Client: The target is lysozyme, with this sequence: MTRLTNMLRRHEGVEKYVYKDHLGYDTIGVGRLVQADIGLGLSDDEIDYLLKNDIARVEAELEAEYSWFKNLDRNRKDAMIDISFNLGATRLRGFKKSLALMETGDYSAAAQEFLDSRWAEQVGNRAIEVTTMIETGEYQNASA

The starting nanobody, numbered sequentially along its chain, is: EVQLVESGGGLVQAGGSLRLSCVASGIILSKHRMAWYRQPPGNERDWVATIYKNVILYADSVKGRFTVSRDNAKNTLYLQMNSLEPEDTATYYCWDLKNRIWGQGTLVTVSS

Here is the predicted structure of the unmutated complex.
Amino acid sequence: MTRLTNMLRRHEGVEKYVYKDHLGYDTIGVGRLVQADIGLGLSDDEIDYLLKNDIARVEAELEAEYSWFKNLDRNRKDAMIDISFNLGATRLRGFKKSLALMETGDYSAAAQEFLDSRWAEQVGNRAIEVTTMIETGEYQNASA
Amino acid sequence: EVQLVESGGGLVQAGGSLRLSCVASGIILSKHRMAWYRQPPGNERDWVATIYKNVILYADSVKGRFTVSRDNAKNTLYLQMNSLEPEDTATYYCWDLKNRIWGQGTLVTVSS
Repeated sequence: MTRLTNMLRRHEGVEKYVYKDHLGYDTIGVGRLVQADIGLGLSDDEIDYLLKNDIARVEAELEAEYSWFKNLDRNRKDAMIDISFNLGATRLRGFKKSLALMETGDYSAAAQEFLDSRWAEQVGNRAIEVTTMIETGEYQNASA
Repeated sequence: EVQLVESGGGLVQAGGSLRLSCVASGIILSKHRMAWYRQPPGNERDWVATIYKNVILYADSVKGRFTVSRDNAKNTLYLQMNSLEPEDTATYYCWDLKNRIWGQGTLVTVSS
């Protein structure tokens, strides 16, 4: 932490959630203007940093809640992370049949149960890709 | 009763092509997630490709060489296999995820 960093935090404040500045523009963090067409938004590096942190948080949540998660192959861990990233931890808990089938390693049945859901209808192709990944243990290549 | 019947297998030289068919009865094929799997001699079944609605997904090992298509009027799934390699030698199976039903398989032998 530099003296400049400390001064900017004091002068601008530090906000975890979007707020309106004195001109009514969407702002976050330490005075970062994020209003469309006016502010800087996020750089590619900042987007990647946030995504890395969000993936790590979701993976940690899954490990803490589901004892079987740590035993999955990497690809099926990624599939579960994608699902939980979209649903959130609370909504994922509601997939009791799917989660029980994941625990027993019946991945074909688990994939079908995830696909037979309101979530799958709402997210469309995403559900088809992720449930295929659960069934097969493989990342896929979409046709051109 | 749900049935899947594969056909079109045979002996082909490396670099050649084959087109496999899977005729379905007892289901409307376009409403099910369908897949092609293959079982090399003495090995486990390996996933090849999946089709559901407008999405077609391929395993890395077949990308760019194999193409899945569907003829809804004939209730038939196809696998066009081009640039065949000896490693593609296997019994090829059609799979219906929802009913968890396999076809009988069709043997493809690729000679060098």

Consultant: All the structures and outcomes here are computed predictions, and none has been measured in an experiment.

Client: Does changing the binder's Ile56 to Met, in CDR2, help or hurt?

Consultant: It is predicted to help, so Met56 enters the baseline. Ile56 makes a backbone-to-backbone hydrogen bond with the target's Ser143, whereas Met56 only grazes the target's tail at Asn141, Ala142 and Ser143. An unbranched side chain may sit more comfortably there, but the contacts don't explain the gain.

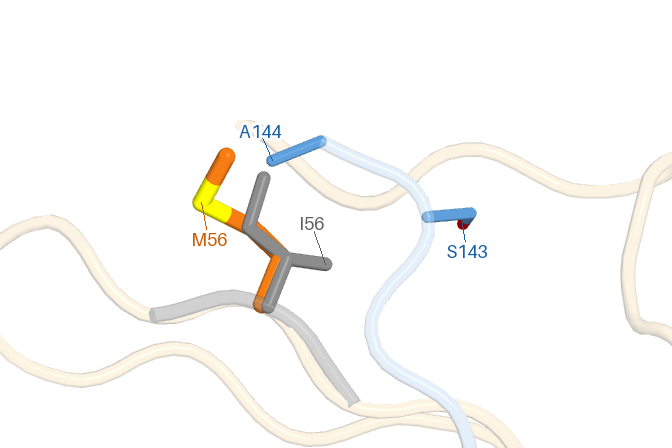
Ile56 to Met beside the target's Ser143 and Ala144, with the old side chain gray, the new one orange and target residues blue. The close-ups each come from a single predicted structure, whose polar contacts are dashed; some don't hold up in repeat predictions, and the text doesn't count them.

Client: How does Leu97 to Phe, in CDR3, compare with the baseline?

Consultant: It probably underperforms by a wide margin. Leu97 rests against the target's helical residues Ser108, Gln112 and Glu135, and with Phe the complex can't be modelled reliably. I infer that a rigid aromatic ring is too bulky for that space.

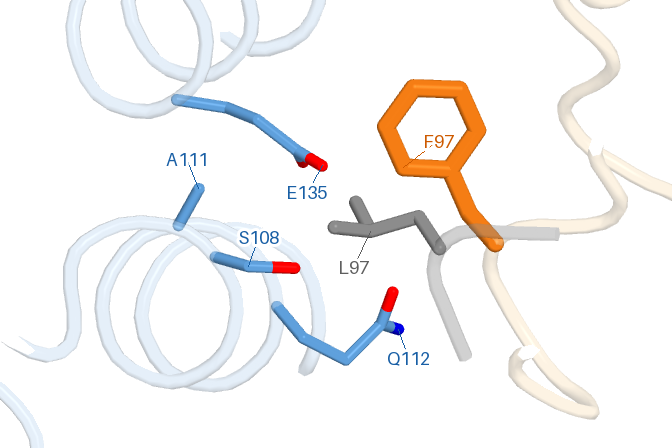
Leu97 to Phe, with the target's Ser108, Ala111, Gln112 and Glu135.

Client: Is binding impaired by Lys98 to Leu, next door in CDR3?

Consultant: Yes, in the prediction it is. Both side chains lie against the target's Gln112, but the mutant loses a contact elsewhere, between the binder's Thr50 and the target's Thr132. Leu is shorter and uncharged, so reach or positive charge may matter here.

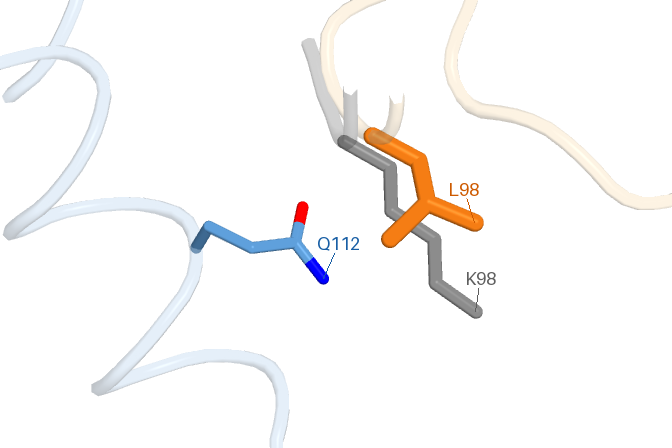
Lys98 to Leu, with the target's Gln112.

Client: Is the Lys98 to Arg mutant a stronger binder than the baseline?

Consultant: No, it is predicted to be about equivalent, and Lys98 stays for now. Arg keeps the packing against the target's Gln112, adds a hydrogen bond to it involving the backbone, and forms a salt bridge with the target's Asp116. The binder's Arg100 also gains contact with the target's Ala109. Extra polar contacts need not pay off, since the groups involved must give up contact with water to make them.

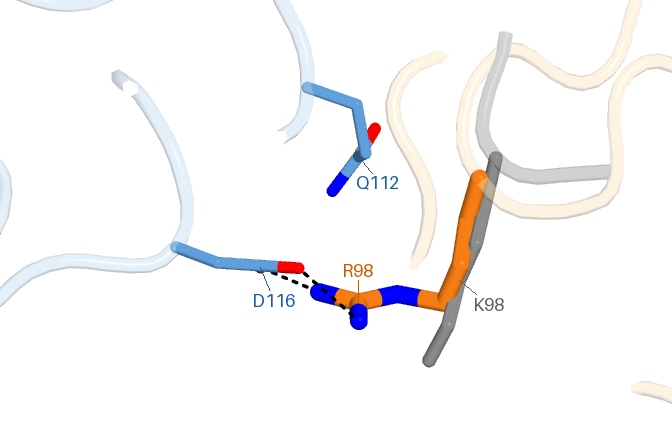
Lys98 to Arg, with the target's Gln112 and Asp116.

Client: Does Lys53 to Phe, in CDR2, help or hurt?

Consultant: It is expected to hurt badly. Lys53 only brushes the target's Ile128, yet the Phe mutant has no dependable docked structure. So light a contact doesn't account for that, though Lys may matter to the loop's shape or its exposure to water.

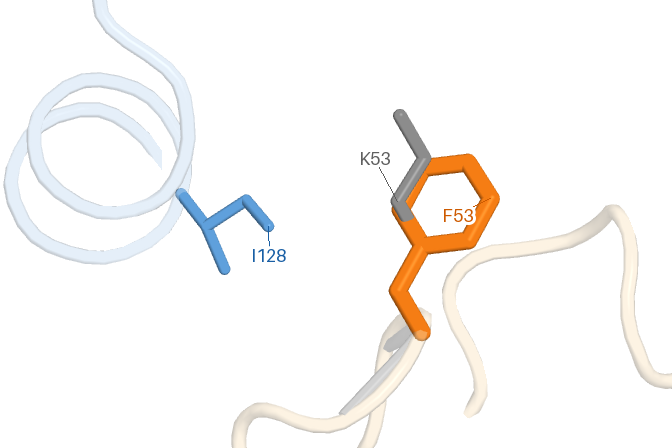
Lys53 to Phe, with the target's Ile128.

Client: How does Lys98 to Ser measure up against the baseline?

Consultant: It probably falls far short. Lys lays its long chain against the target's Gln112, while Ser leaves the binder's placement uncertain. Ser has neither the length nor the charge of Lys, and either loss could be responsible.

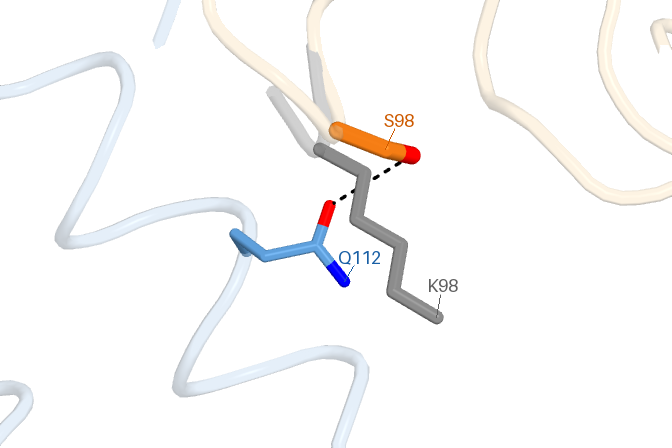
Lys98 to Ser, with the target's Gln112.

Client: Does Tyr52 to Leu, in CDR2, impair binding?

Consultant: Yes, severely, according to the prediction. Tyr52 covers the target's Leu115 and Ile128, a hydrophobic patch on the helices, and no convincing complex emerges with Leu. Being hydrophobic seems insufficient here, and it may take a broad ring to span both residues.

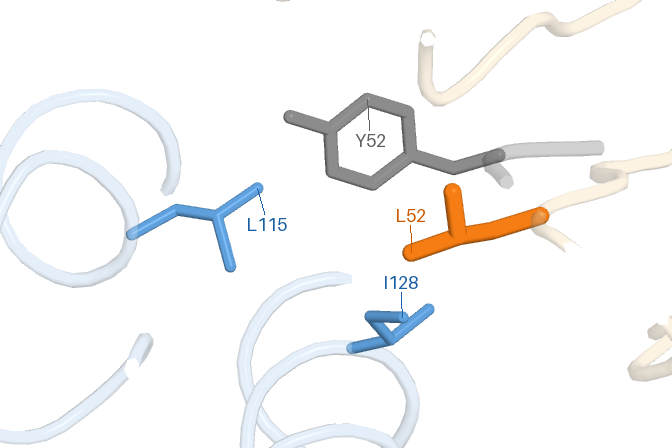
Tyr52 to Leu, with the target's Leu115 and Ile128.

Client: Would Thr50 to Ile, also in CDR2, make a stronger binder?

Consultant: No, the prediction is a much weaker one. Thr50 sits against the target's Thr132, and with Ile there is no trustworthy binding arrangement. Ile trades the hydroxyl for a larger nonpolar group, which may crowd this central part of the interface.

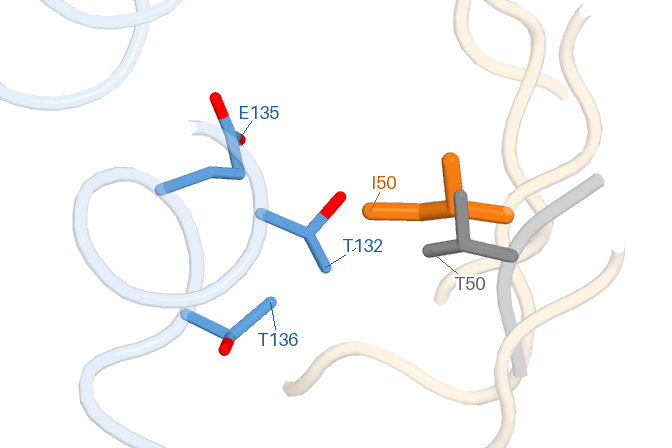
Thr50 to Ile, with the target's Thr132, Glu135 and Thr136.

Client: Do Lys98 to Arg and Arg100 to Gln together, both in CDR3, help or hurt?

Consultant: They are predicted to help, and both join Met56 in the baseline. Arg98 again packs and hydrogen-bonds with the target's Gln112 and pairs with Asp116. Position 100 gives up its salt bridge to the target's Asp106, and Gln only skims Ser108 and Ala109. In CDR1, the binder's Arg33 gains a hydrogen bond to the backbone of the target's Ile128 and packing against Thr131.

Arg98 alone makes little difference, so the gain appears to need Gln100, though I can't say whether Gln100 would suffice by itself. Releasing Asp106 may let the binder settle better on the helices.

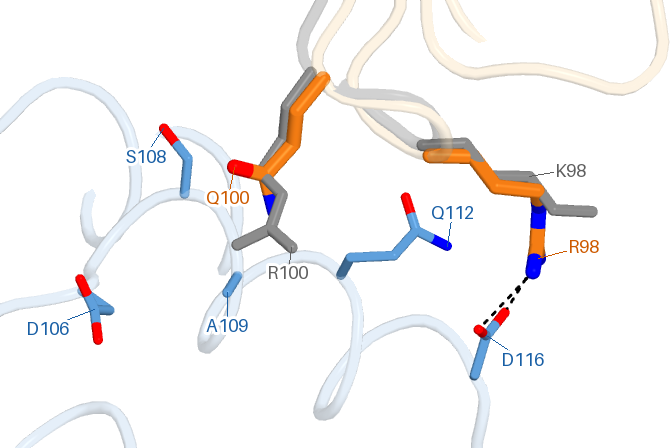
Lys98 to Arg and Arg100 to Gln, with the target's Asp106, Ser108, Ala109, Gln112 and Asp116.

Client: How does Leu57 to Val, in CDR2, fare against this baseline?

Consultant: It probably does far worse. Leu57 nestles between the target's helix, at Ile128, Glu129 and Thr132, and its tail, at Gln140 and Ala142. The Val mutant can't be placed on the target with confidence. Val is shorter and branches nearer the backbone, so it likely fails to fill that space.

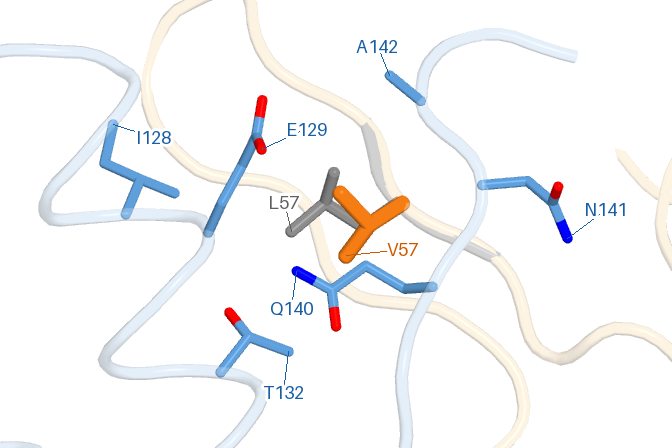
Leu57 to Val, laid onto the earlier design's pose, with the target's Ile128, Glu129, Thr132, Gln140, Asn141 and Ala142.

Client: Is binding impaired by Tyr58 to Phe, in CDR2?

Consultant: No, it is predicted to be preserved, and the baseline keeps Tyr. Either residue hydrogen-bonds through its backbone to the backbone of the target's Asn141 and leans on Ser143. Those contacts don't need the hydroxyl, which plausibly explains why removing it matters little.

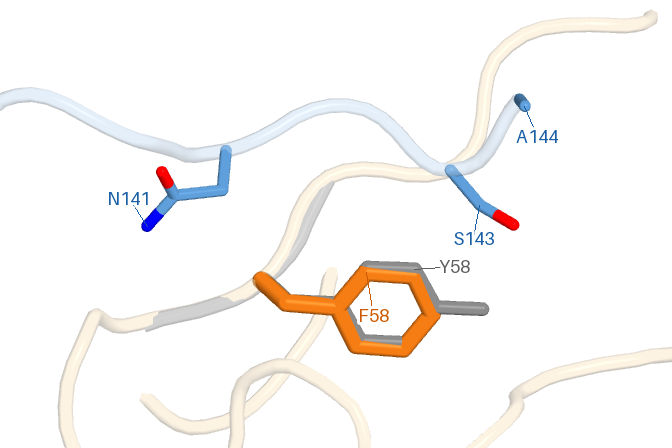
Tyr58 to Phe, with the target's Asn141, Ser143 and Ala144.

Client: With Arg98 and Gln100 in place, does Leu97 to Phe give a stronger binder?

Consultant: No, it is again predicted to be far weaker. Leu97 still fits against the target's Ser108, Gln112 and Glu135, and Phe still yields no credible complex. The neighboring substitutions don't appear to make room for a ring.

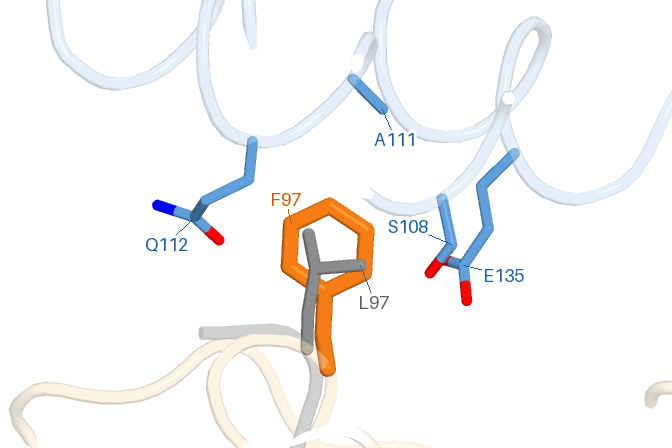
Leu97 to Phe, with the target's Ser108, Ala111, Gln112 and Glu135.

Client: Does Arg98 to Tyr help or hurt?

Consultant: It is expected to hurt a great deal. Tyr still lies against the target's Gln112, but loses the hydrogen bond to it and the salt bridge to Asp116. Bulk seems a poor replacement for a flexible, positively charged side chain, as Lys and Arg both offer.

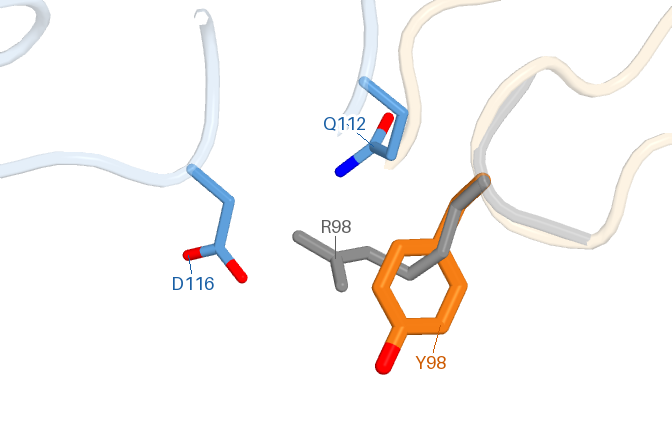
Arg98 to Tyr, with the target's Gln112 and Asp116.

Client: How does Leu97 to Ile compare with the baseline?

Consultant: It probably underperforms. Ile keeps contact with the target's Ser108 and Glu135 but not Gln112. The binder's Arg98 loses its hydrogen bond to Gln112 as well, and its Arg33 loses a hydrogen bond to the backbone of the target's Thr131 and its packing against Thr132. Ile and Leu are the same size, so together with Phe this suggests a site that selects for shape.

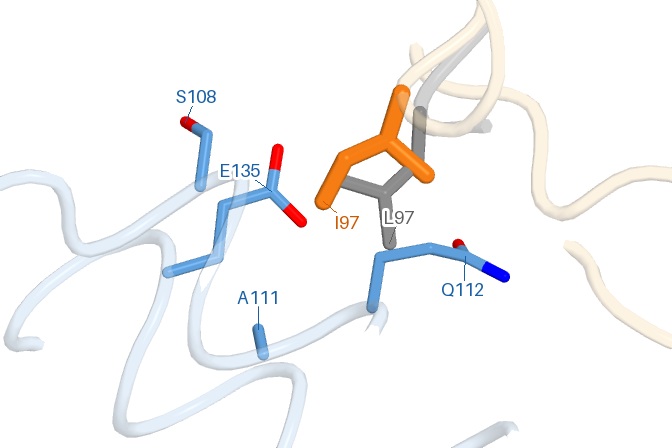
Leu97 to Ile, with the target's Ser108, Ala111, Gln112 and Glu135.

Client: Is binding impaired by Arg33 to Trp, in CDR1?

Consultant: Not at all; it is predicted to be greatly enhanced, and Trp33 goes into the baseline. Arg33 packs against the target's Leu115, Thr131 and Thr132, hydrogen-bonds to Ile128, Thr131 and Thr132, and forms a salt bridge with Glu135. Trp gives up the salt bridge and the contacts with Ile128 and Thr131. It keeps a hydrogen bond to Thr132 and lies against Leu115, Thr132 and Glu135.

My inference is that the broad indole ring covers this partly hydrophobic surface well, still offers a hydrogen-bond donor, and avoids the cost of burying a charge.

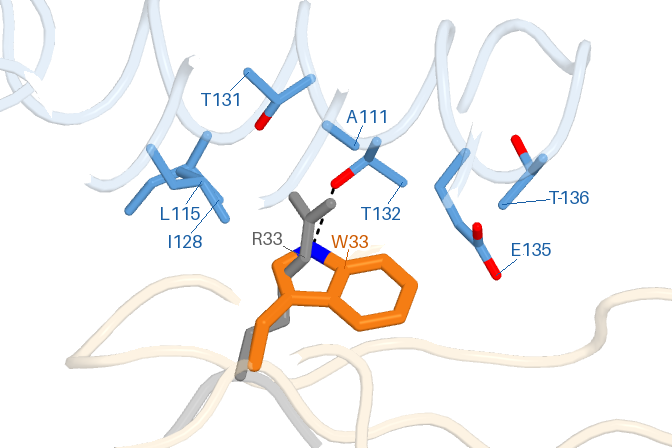
Arg33 to Trp, with the target's Ala111, Leu115, Ile128, Thr131, Thr132, Glu135 and Thr136.

Client: Is the Arg98 to Asp mutant a stronger binder than this baseline?

Consultant: No, it is computed to be much weaker. Asp hardly reaches the target's Gln112, and both the hydrogen bond and the salt bridge to Asp116 vanish. A short acid near the target's Asp116 may also be repelled, which fits the apparent preference here for length and positive charge.

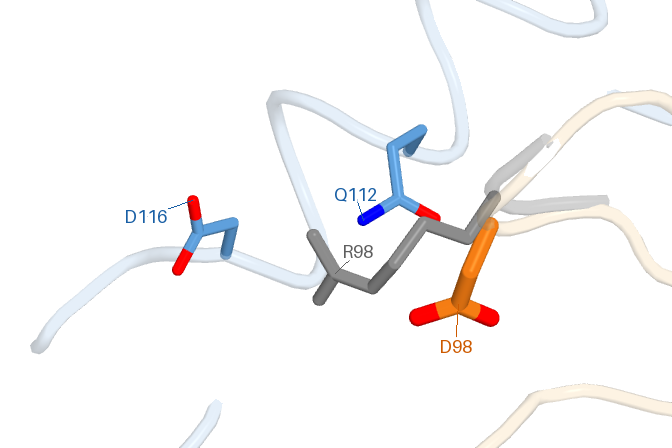
Arg98 to Asp, with the target's Gln112 and Asp116.

Client: Now that Trp33 is present, does Tyr58 to Phe help or hurt?

Consultant: Neither, by the prediction, so Tyr58 stays. Phe retains the backbone hydrogen bonding with the target's Asn141 and the packing against Ser143. It loses contact with Ala144, while the binder's Lys53 gains contact with the target's Ile128. The hydroxyl again looks dispensable.

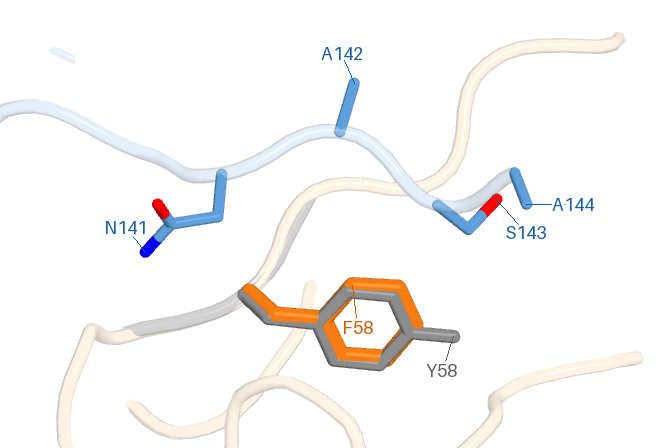
Tyr58 to Phe, with the target's Asn141, Ala142, Ser143 and Ala144.

Client: How does Trp95 to Ile, in CDR3, stand against the baseline?

Consultant: It probably falls far behind. Trp95 hydrogen-bonds to the target's Glu135, whereas Ile has no side-chain donor and makes no lasting contact with the target. The binder's Trp33 also loses its hydrogen bond and packing with the target's Thr132, and its Leu97 comes away from the target's Ser108. Trp95 may therefore both anchor Glu135 and brace the binder residues around it.

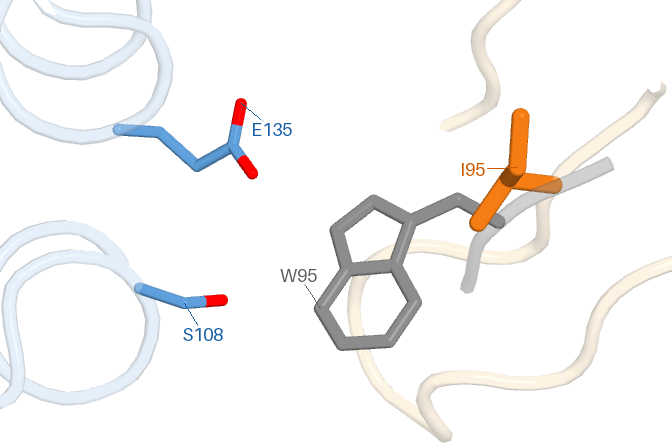
Trp95 to Ile, with the target's Ser108 and Glu135.

Client: Which design is best overall?

Consultant: The one carrying Arg33 to Trp, Ile56 to Met, Lys98 to Arg and Arg100 to Gln. It is predicted to bind far better than the starting nanobody, with a confidently modelled interface.

Its sequence is: EVQLVESGGGLVQAGGSLRLSCVASGIILSKHWMAWYRQPPGNERDWVATIYKNVMLYADSVKGRFTVSRDNAKNTLYLQMNSLEPEDTATYYCWDLRNQIWGQGTLVTVSS

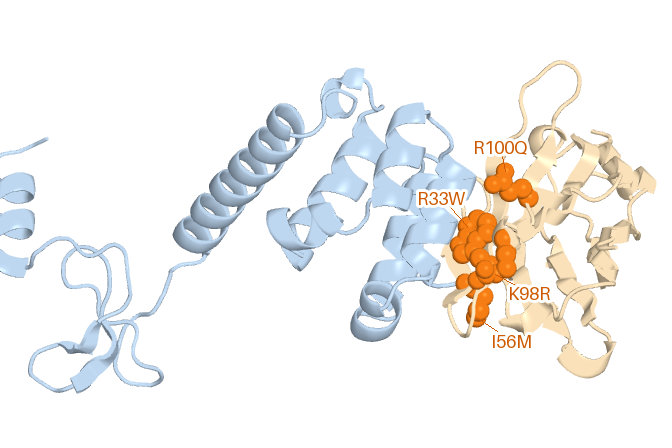
The whole final complex, with the target pale blue, the binder pale orange and the side chains that differ from the start as orange spheres.

Client: What does this target want from a binder?

Consultant: The predictions favor close, well-shaped cover of the target's helical surface around Leu115, Ile128 and Thr132. On the binder, that means Trp33 and Tyr52 for broad aromatic contact, Leu57 between helix and tail, and the small Thr50. They also favor Trp95, which hydrogen-bonds to the target's Glu135, as does the framework's Tyr37.

Along the target's Ser108 to Asp116 stretch, the preferred binder residues are Leu97 and a long, positively charged residue at 98, with Arg98 best accompanied by Gln100. At the target's tail, the binder's position 58 pairs its backbone with Asn141 and accepts Tyr or Phe, and Met is favored over Ile at 56. The framework's Trp47, Asp60 and Lys63 also touch this end of the target, though their side-chain preferences are untested.

The predictions argue against smaller aliphatic residues at 52, 57 or 95, against Ile at 50 or Phe at 53, against Phe or Ile at 97, and against neutral or acidic residues at 98. They give no reason to keep every salt bridge, since the favored design does without those of Arg33 and Arg100.